Target, the UPF0301 protein ENK55_05030 from Actinomycetota (possibly a single domain of it): MADERSTTGRTGPAVEGSTAGRLLVATPILRDPNFHRTVLLMLEHHEEGALGIVLNRMVDQPVVDLLPAWGPFLAAPGRVFVGGPVQPETAIGIGYRPDSTSDPTWPSVLDGVGLVDLGKEPEEFPDLERLRVFAGYAGWGPGQLEFELAAGSWFVLDGHLGDVFTPKPESLWEEVVGRQRSRVRLYLHHPVDPRMN

Starting minibinder, 82 residues: MRREGDFSIREQILIYSARPILKLFRAAGGNPDEWDRRFDRAEERLAALPPEERRAVEEELEEDLRELAAAFEAYLRRRRRR

Predicted complex (target, then binder):
């Protein structure tokens, strides 16, 4: 991690407390309709800003109608998701490649999850197992995400492969939040201090 | 081993997002060749600049993406009317 500027796809040094590869989960304080009850996968977080993808906003547009060659790889339900309000004309492919550790040129964000160049042919990705296509993304300028975190707008939680490719976007927020509560309760029942939250 | 890894996530999104639109535009019978050259040139410019000097090219790419999407939508609208 220390000397990664020459061997990684990321530019600039990581900020302390970087959220890259983790989930941002909207708290009830966050009233912006673009982000109410959202769960985001953070792709980038550095001094110049941050970039994330909303995981749980689906629209009624089958991906195969736009990108038929990619049909076999689409995670259910195979629809387009809205990744955020910035540049809604952009089509962003997020894919899972289980053997990506054998490909050091694949800059994975989380456990074999990374960007897929949808302009290539699917045969160029022989180990691709899952794909989700997003329109647009969420962006933060310098210091903006850090301010929102300090204001309590977001929880930062560990992400799981199933979160990125959820088949049930309408349930994702409750599933992720419920998971955190369960883990906290397990710690609270530890023999040393049973009253801790 | 270095090409895909030389760009940040944001730069990859800007570059990769044009490509499926250009493919669809061509498949629908349009001619996006000038757009294709614009994006190729912008990618070359990004690659030639150190990361801290890329902001202006990125802003041009953002605008070019919006224009390409609008041009494609207008093309499809004209074709549907015929």
């Amino acid at each position: 991690m220390a000397d990664e500027r020459s061997t990684t796809g990321r530019t600039g040094p990581a900020v302390e407390g970087s959220t890259a590869g983790r989930l941002l989960v909207a708290t009830p304080i966050l009233r912006d309709p673009n982000f109410h009850r959202t769960v985001l996968l953070m792709l980038e977080h550095h001094e110049e800003g941050a970039l994330g993808i909303v995981l749980n906003r689906m629209v009624d547009q089958p991906v195969v109608d736009l990108l038929p060659a990619w049909g076999p790889f689409l995670a259910a339900p195979g629809r387009v998701f809205v990744g955020g309000p910035v540049q809604p004309e952009t089509a962003i492919g997020i894919g899972y490649r289980p053997d990506s550790t054998s490909d050091p040129t694949w800059p994975s964000v989380l456990d074999g999850v990374g960007l897929v160049d949808l302009g290539k042919e699917p045969e160029e990705f022989p180990d691709l197992e899952r794909l989700r296509v997003f329109a647009g993304y969420a962006g933060w300028g310098p210091g903006q995400l850090e301010f929102e975190l300090a204001a309590g707008s977001w929880f930062v939680l560990d992400g799981h492969l199933g979160d990125v490719f959820t088949p049930k976007p309408e349930s994702l927020w409750e599933e992720v939040v419920g998971r955190q509560r369960s883990r906290v309760r397990l710690y609270l029942h530890h023999p040393v201090d049973p009253r801790m939250n | 081993m270095r090409r895909e890894g030389d760009f940040s996530i944001r730069e990859q999104i800007l570059i990769y997002s044009a490509r499926p639109i250009l493919k669809l535009f061509r498949a629908a019978g349009g001619n996006p060749d000038e757009w294709d050259r614009r994006f190729d040139r912008a990618e070359e410019r990004l690659a030639a600049l150190p990361p801290e000097e890329r902001r202006a090219v990125e802003e041009e790419l953002e605008e070019d993406l919006r224009e390409l999407a609008a041009a494609f939508e207008a093309y499809l609208r004209r074709r549907r009317r015929r």

The site on the target combines hydrophobic strand residues, including Leu43, Leu51, Ile92 and Leu115, with loops bearing Gln87, Glu89, Thr90, Asp117, Glu121 and Tyr137. The binder lays its first helix across this surface, while its third helix meets the target's Gln87 and Glu89. All structures and outcomes here come from computation, not from experiment. Each trial modifies the template, meaning the best design so far.

Could I9L, S17E and E62R give the binder a tighter hold on the target? No, the predicted hold is far looser. In the template, Ile9 rests on the target's Leu43, Glu44 and Leu115, Ser17 on its Thr90, and Glu62 on its Gln87. The variant has no reliable placement, so the contacts cannot apportion blame.

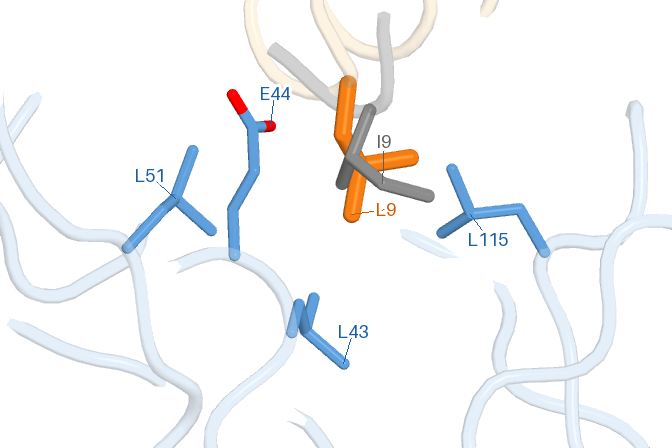
I9L overlaid on the template's pose near target Leu43, Glu44, Leu51 and Leu115, with the old side chain gray, the new one orange and target residues blue. These views use one predicted model apiece and draw its polar contacts as dashes; a bond that most other predictions lack is treated as absent in the text.

How do Y16H, R19V and K23R rate as a modification? Very harmful, by prediction, leaving no dependable binding mode. The binder's Tyr16 lay against the target's Asp117, while its Arg19 and Lys23 formed salt bridges with Asp117 and Glu121. Valine cannot make such a bridge, which may contribute.

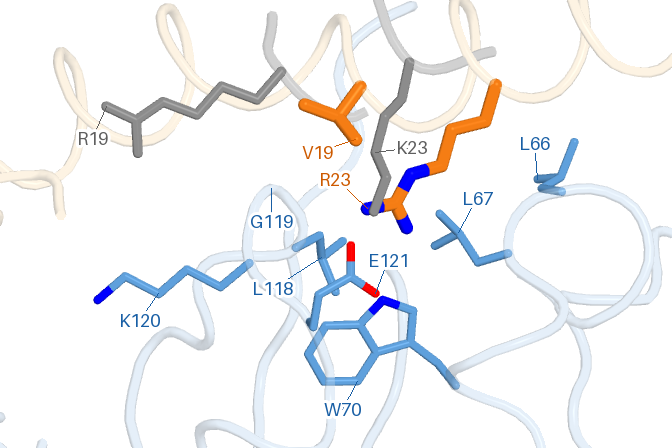
K23R and R19V near target Leu118, Gly119, Lys120 and Glu121.

Consider G5E. Does it raise, lower or preserve binding? It sharply lowers predicted binding, and the arrangement becomes uncertain. Gly5, in the binder's opening loop, only grazes the target's Thr105, so the contacts do not explain the loss.

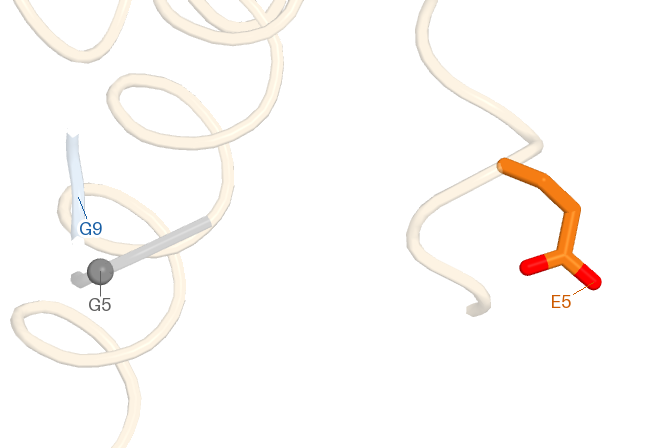
G5E overlaid on the template's pose, with target Gly9.

Would D6G, Q12K and E62A hurt the binder's grip? No, they are predicted to improve it, and this variant becomes the template. Binder position 6 has no lasting contact either way, Lys12 touches the target's Leu115 more lightly than glutamine did, and Ala62 keeps the backbone hydrogen bond to its Gln87. The binder shifts, bringing Ile13, Tyr16 and Leu65 against the target's Thr90, Val116 and Glu89 respectively. Shedding acidic residues may suit this acidic site, but no replacement can be credited alone.

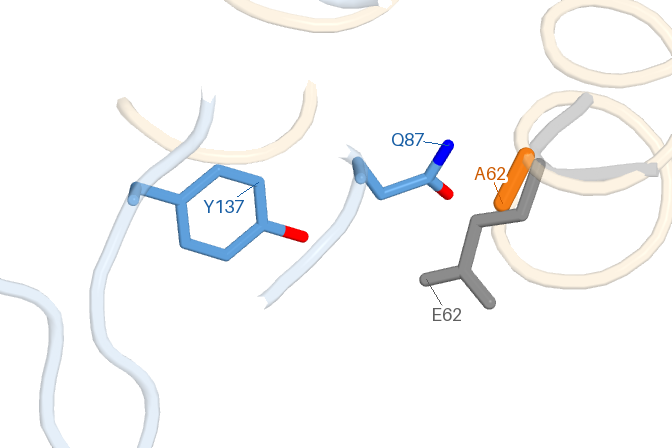
E62A with target Gln87 and Tyr137.

What is the best estimate for S17D, L24S, A62E and R66P: stronger, weaker or unchanged binding? Much weaker, by this estimate, with no settled pose. The binder's Ser17 was hydrogen-bonded to the backbone of target Ala91, Leu24 brushed target Leu66, and Ala62 and Arg66 met target Gln87 and Glu89. Aspartate cannot normally donate a hydrogen bond, and proline may disrupt the third helix.

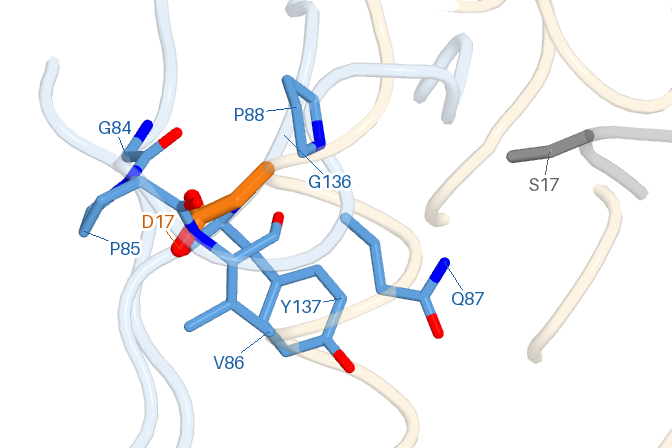
S17D overlaid on the template's pose near target Val86, Gln87, Pro88 and Tyr137.

Could M1Q, R10Y and Y16F tighten the hold? No, the computed hold is looser. The binder's first residue loses a glancing contact with target His46. Tyr10 sits more fully on the target's Leu51 and Tyr137 than arginine did, and Phe16 adds its Leu115, but the binder's Ile13 loses Tyr137. The new aromatic ring may displace a useful neighbor.

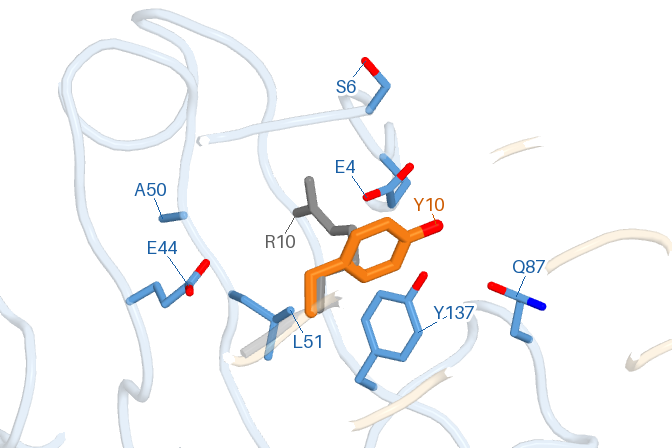
R10Y with target Glu44, Leu51, Gln87 and Tyr137.

How do K12I, I13W and A69Y rate? Severely harmful in the prediction, which finds no convincing fit. The binder's Lys12 skimmed target Pro107 and Leu115, Ala69 lay on target Glu89, and Ile13 nestled among target Leu51, Thr90, Ile92 and Tyr137. The large aromatics may exceed the room available.

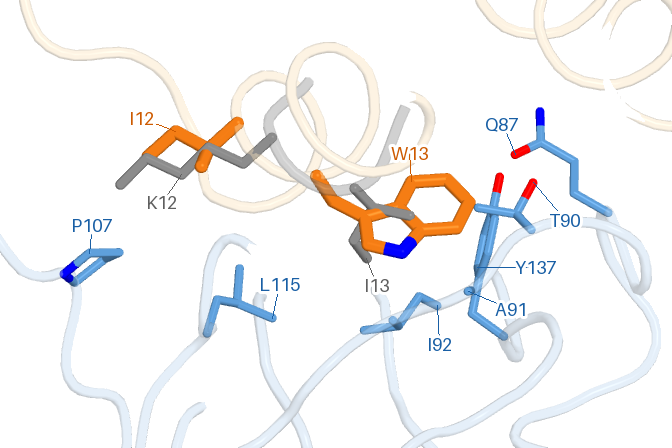
I13W and K12I with target Thr90, Ile92, Pro107, Leu115 and Tyr137.

Consider F72Y. Does binding rise, fall or stay level? Predicted binding falls steeply, and the placement becomes doubtful. Phe72, in the binder's third helix, has no regular target contact. The added hydroxyl might upset the binder's own packing, but the interface offers no explanation.

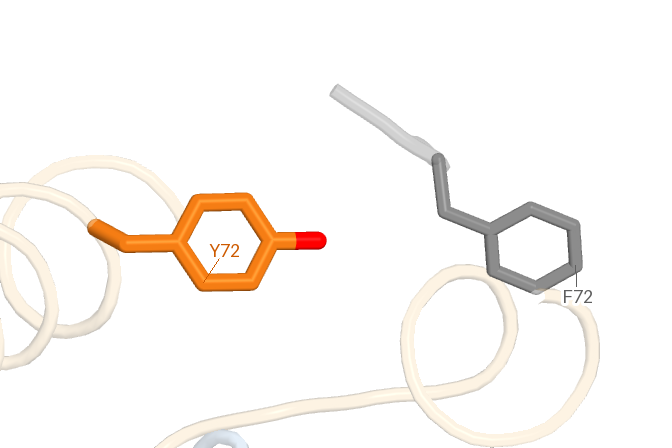
F72Y overlaid on the template's pose, with no target residue close enough to draw.

Would G5E, F25W, E52S and D64S weaken the grip? No, the modelled grip improves, and all four pass into the template. None of these binder positions touches the target consistently, before or after. The new proximity of binder Glu4 to target Asp117 pairs like charges, so the contacts leave the gain unexplained. G5E alone fared badly on an earlier template, suggesting that its effect depends on context.

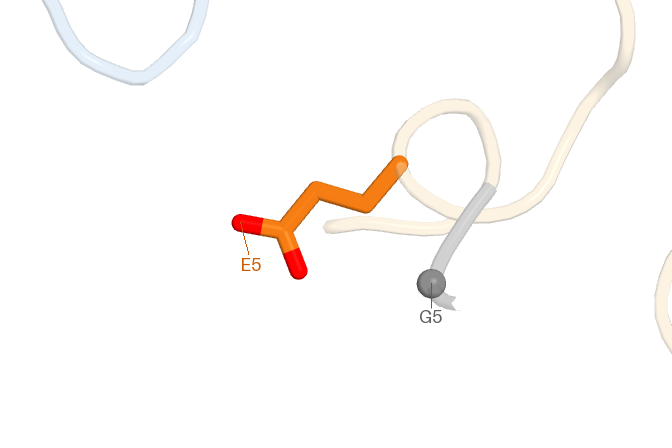
G5E, with the old binder overlaid on the new pose and no target residue close enough to draw.

Do E4H, I9Y and S17Y seem likely to strengthen, weaken or preserve binding? They are predicted to weaken it greatly, leaving no trustworthy pose. Histidine removes the binder's negative charge near target Asp117. The tyrosines, however, replace Ile9, seated on target Leu43, Glu44 and Leu51, and little Ser17, bonded to target Ala91. Crowding is a plausible cause.

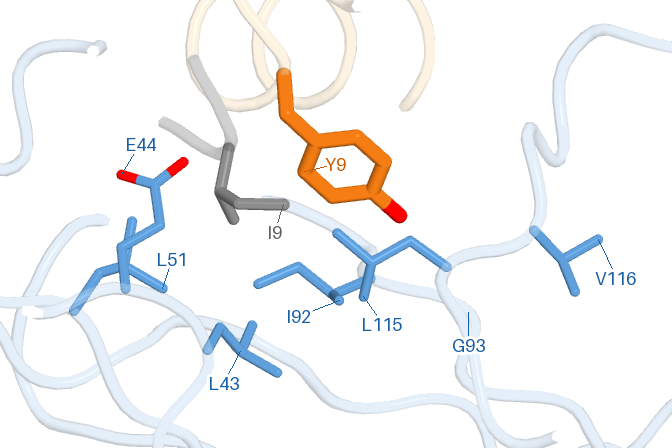
I9Y with target Leu43, Glu44, Leu51, Ile92 and Leu115.

Could R10I, R19K and R66K give a firmer hold? No, the predicted hold slackens. The binder's Lys19 retains the salt bridge to target Asp117. Ile10 still lies on target Leu51 and Tyr137 but lacks arginine's hydrogen bond to the latter, and Lys66 drops a hydrogen bond to target Gln87. The binder's Pro20 gains target Leu67, while Ile9 loses target Leu51. The missing polar links may account for the decline.

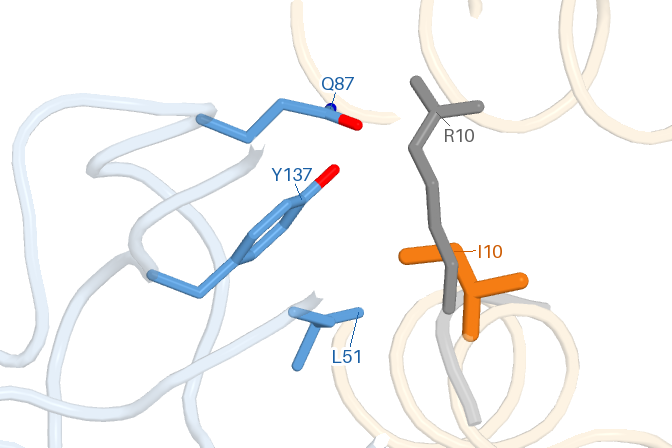
R10I with target Leu51, Gln87 and Tyr137.

How do I9Y, R10M, K12I and Y16A rate? Highly harmful, as computed, with no clear binding mode. Tyrosine again enlarges binder position 9, methionine cannot reproduce Arg10's bond to target Tyr137, and isoleucine replaces Lys12 beside target Leu115. Alanine removes the ring that covered target Val116 and Asp117. Any of these could contribute.

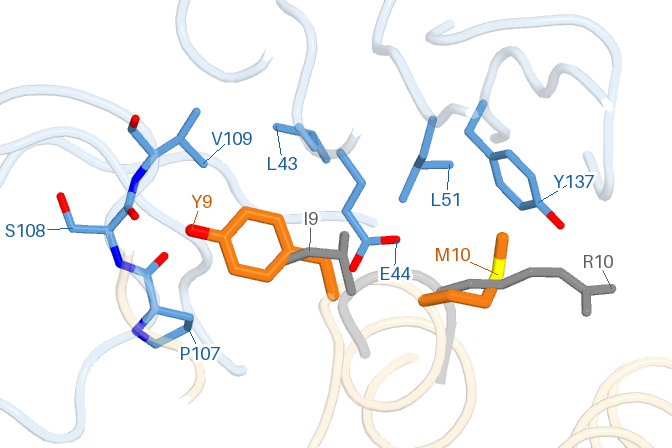
I9Y and R10M with target Leu43, Glu44, Leu51 and Tyr137.

Consider S17G. Is binding raised, lowered or preserved? It is lowered drastically in the prediction, and the pose becomes unreliable. Glycine has no side chain to rest on target Thr90 or bond to the backbone of target Ala91, and it favors helices poorly. Since larger residues also fared badly here, albeit among other replacements, serine seems to offer the needed combination of small size and a hydroxyl.

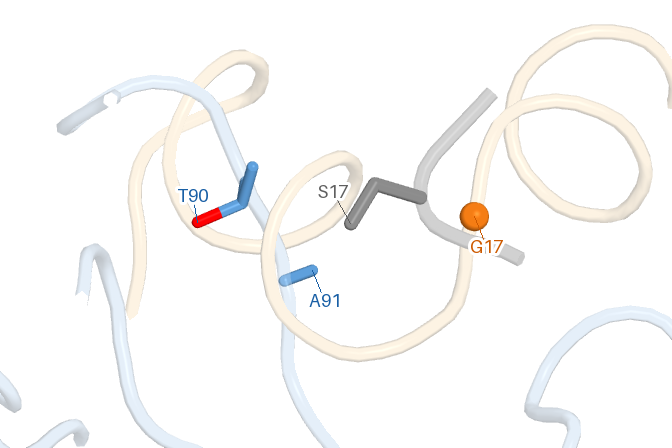
S17G overlaid on the template's pose, with target Thr90 and Ala91.

Would I9L hurt the grip? Yes, it is expected to weaken binding. Leucine keeps isoleucine's contacts with target Leu43, Glu44 and Leu51, but the binder's neighboring Arg10 comes away from Leu51. The two side chains differ only in branching, so shape appears to matter here as well as hydrophobicity.

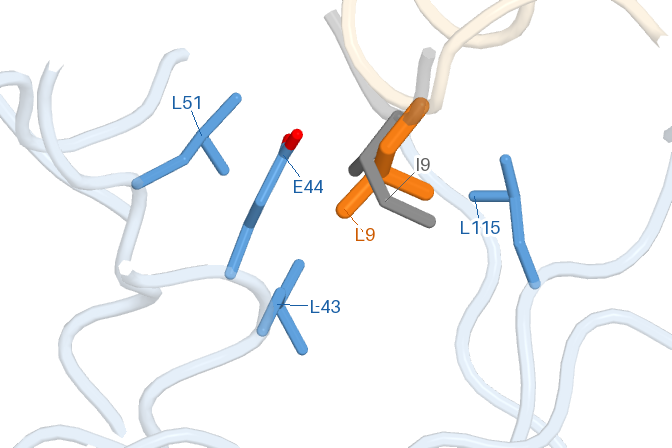
I9L with target Leu43, Glu44, Leu51 and Leu115.

What is the best estimate for P20V: stronger, weaker or similar binding? Stronger, by this estimate, and the template takes it up. Valine keeps proline's contact with target Leu118 and also reaches target Ala91, while the binder's Lys23 gains a hydrogen bond to the backbone of target Lys120. Binder Arg19, Leu65 and Arg66 give up packing on target Asp117, Thr90 and Glu89 respectively. Valine probably fills this hydrophobic spot better, and it restores a backbone amide hydrogen within the first helix.

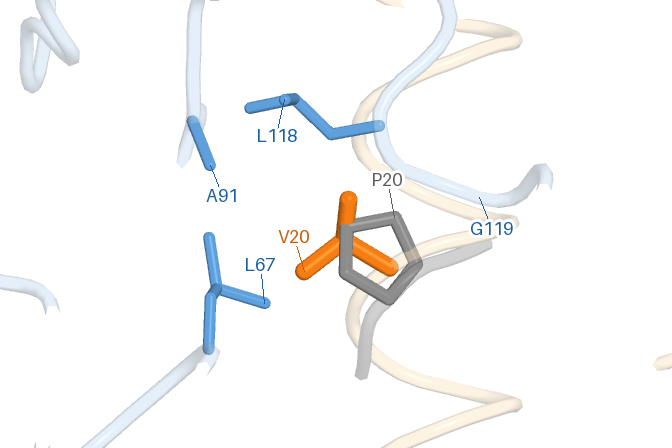
P20V with target Leu67, Ala91, Leu118 and Gly119.

Could S8K, R10S and I13M secure a tighter hold? No, the modelled hold loosens. The binder's Lys8 only brushes target Glu44 and His46. Ser10 bonds to Glu44 but gives up arginine's contacts with target Leu51, Gln87 and Tyr137, and Met13 misses target Thr90 and Leu115. Other contacts rearrange, with binder Val20 leaving target Ala91. The gains apparently fail to offset these central losses.

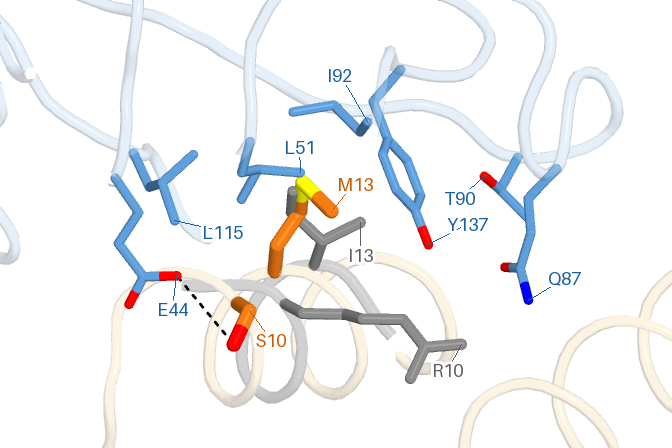
I13M and R10S with target Glu44, Leu51, Gln87, Thr90, Ile92 and Tyr137.

The best design overall carries G5E, D6G, Q12K, P20V, F25W, E52S, E62A and D64S. It is predicted to bind far better than the start, through a confidently modelled interface.

Its sequence is: MRREEGFSIREKILIYSARVILKLWRAAGGNPDEWDRRFDRAEERLAALPPSERRAVEEELAESLRELAAAFEAYLRRRRRR

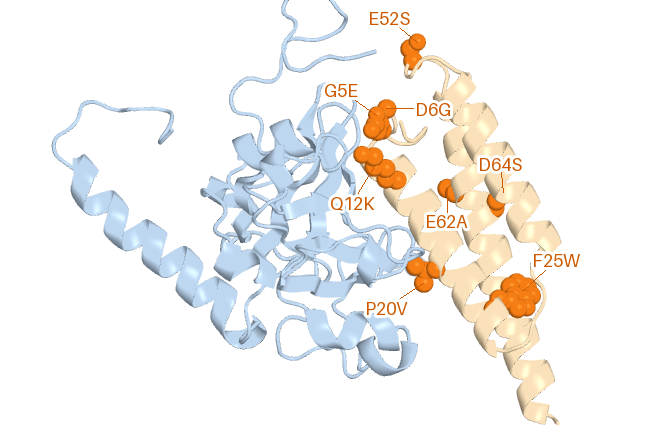
The final complex, with the target pale blue, the binder pale orange and the side chains that differ from the start as orange spheres.

The predictions favor a first helix that presents compact, branched side chains to the target's hydrophobic surface: Ile9 on target Leu43, Ile13 among target Leu51, Ile92 and Leu115, and Val20 against target Ala91 and Leu118. They also favor Ser17 for bonding to the target's backbone at Ala91. Of these, positions 9, 17 and 20 have support from single replacements.

The remaining preferences rest on grouped replacements. Binder Arg10 both packs on target Leu51 and bonds to target Gln87 and Tyr137, Tyr16 covers target Leu115 to Asp117, and positive charges at binder positions 19 and 23 pair with target Asp117 and Glu121. From the third helix, Ala62 meets target Gln87, and Leu65 and Ala69 meet target Glu89. The predictions argue against large aromatics at binder positions 9, 13 and 17, glycine or acids at 17, leucine at 9, and tyrosine at 72, even though that last position lies off the interface.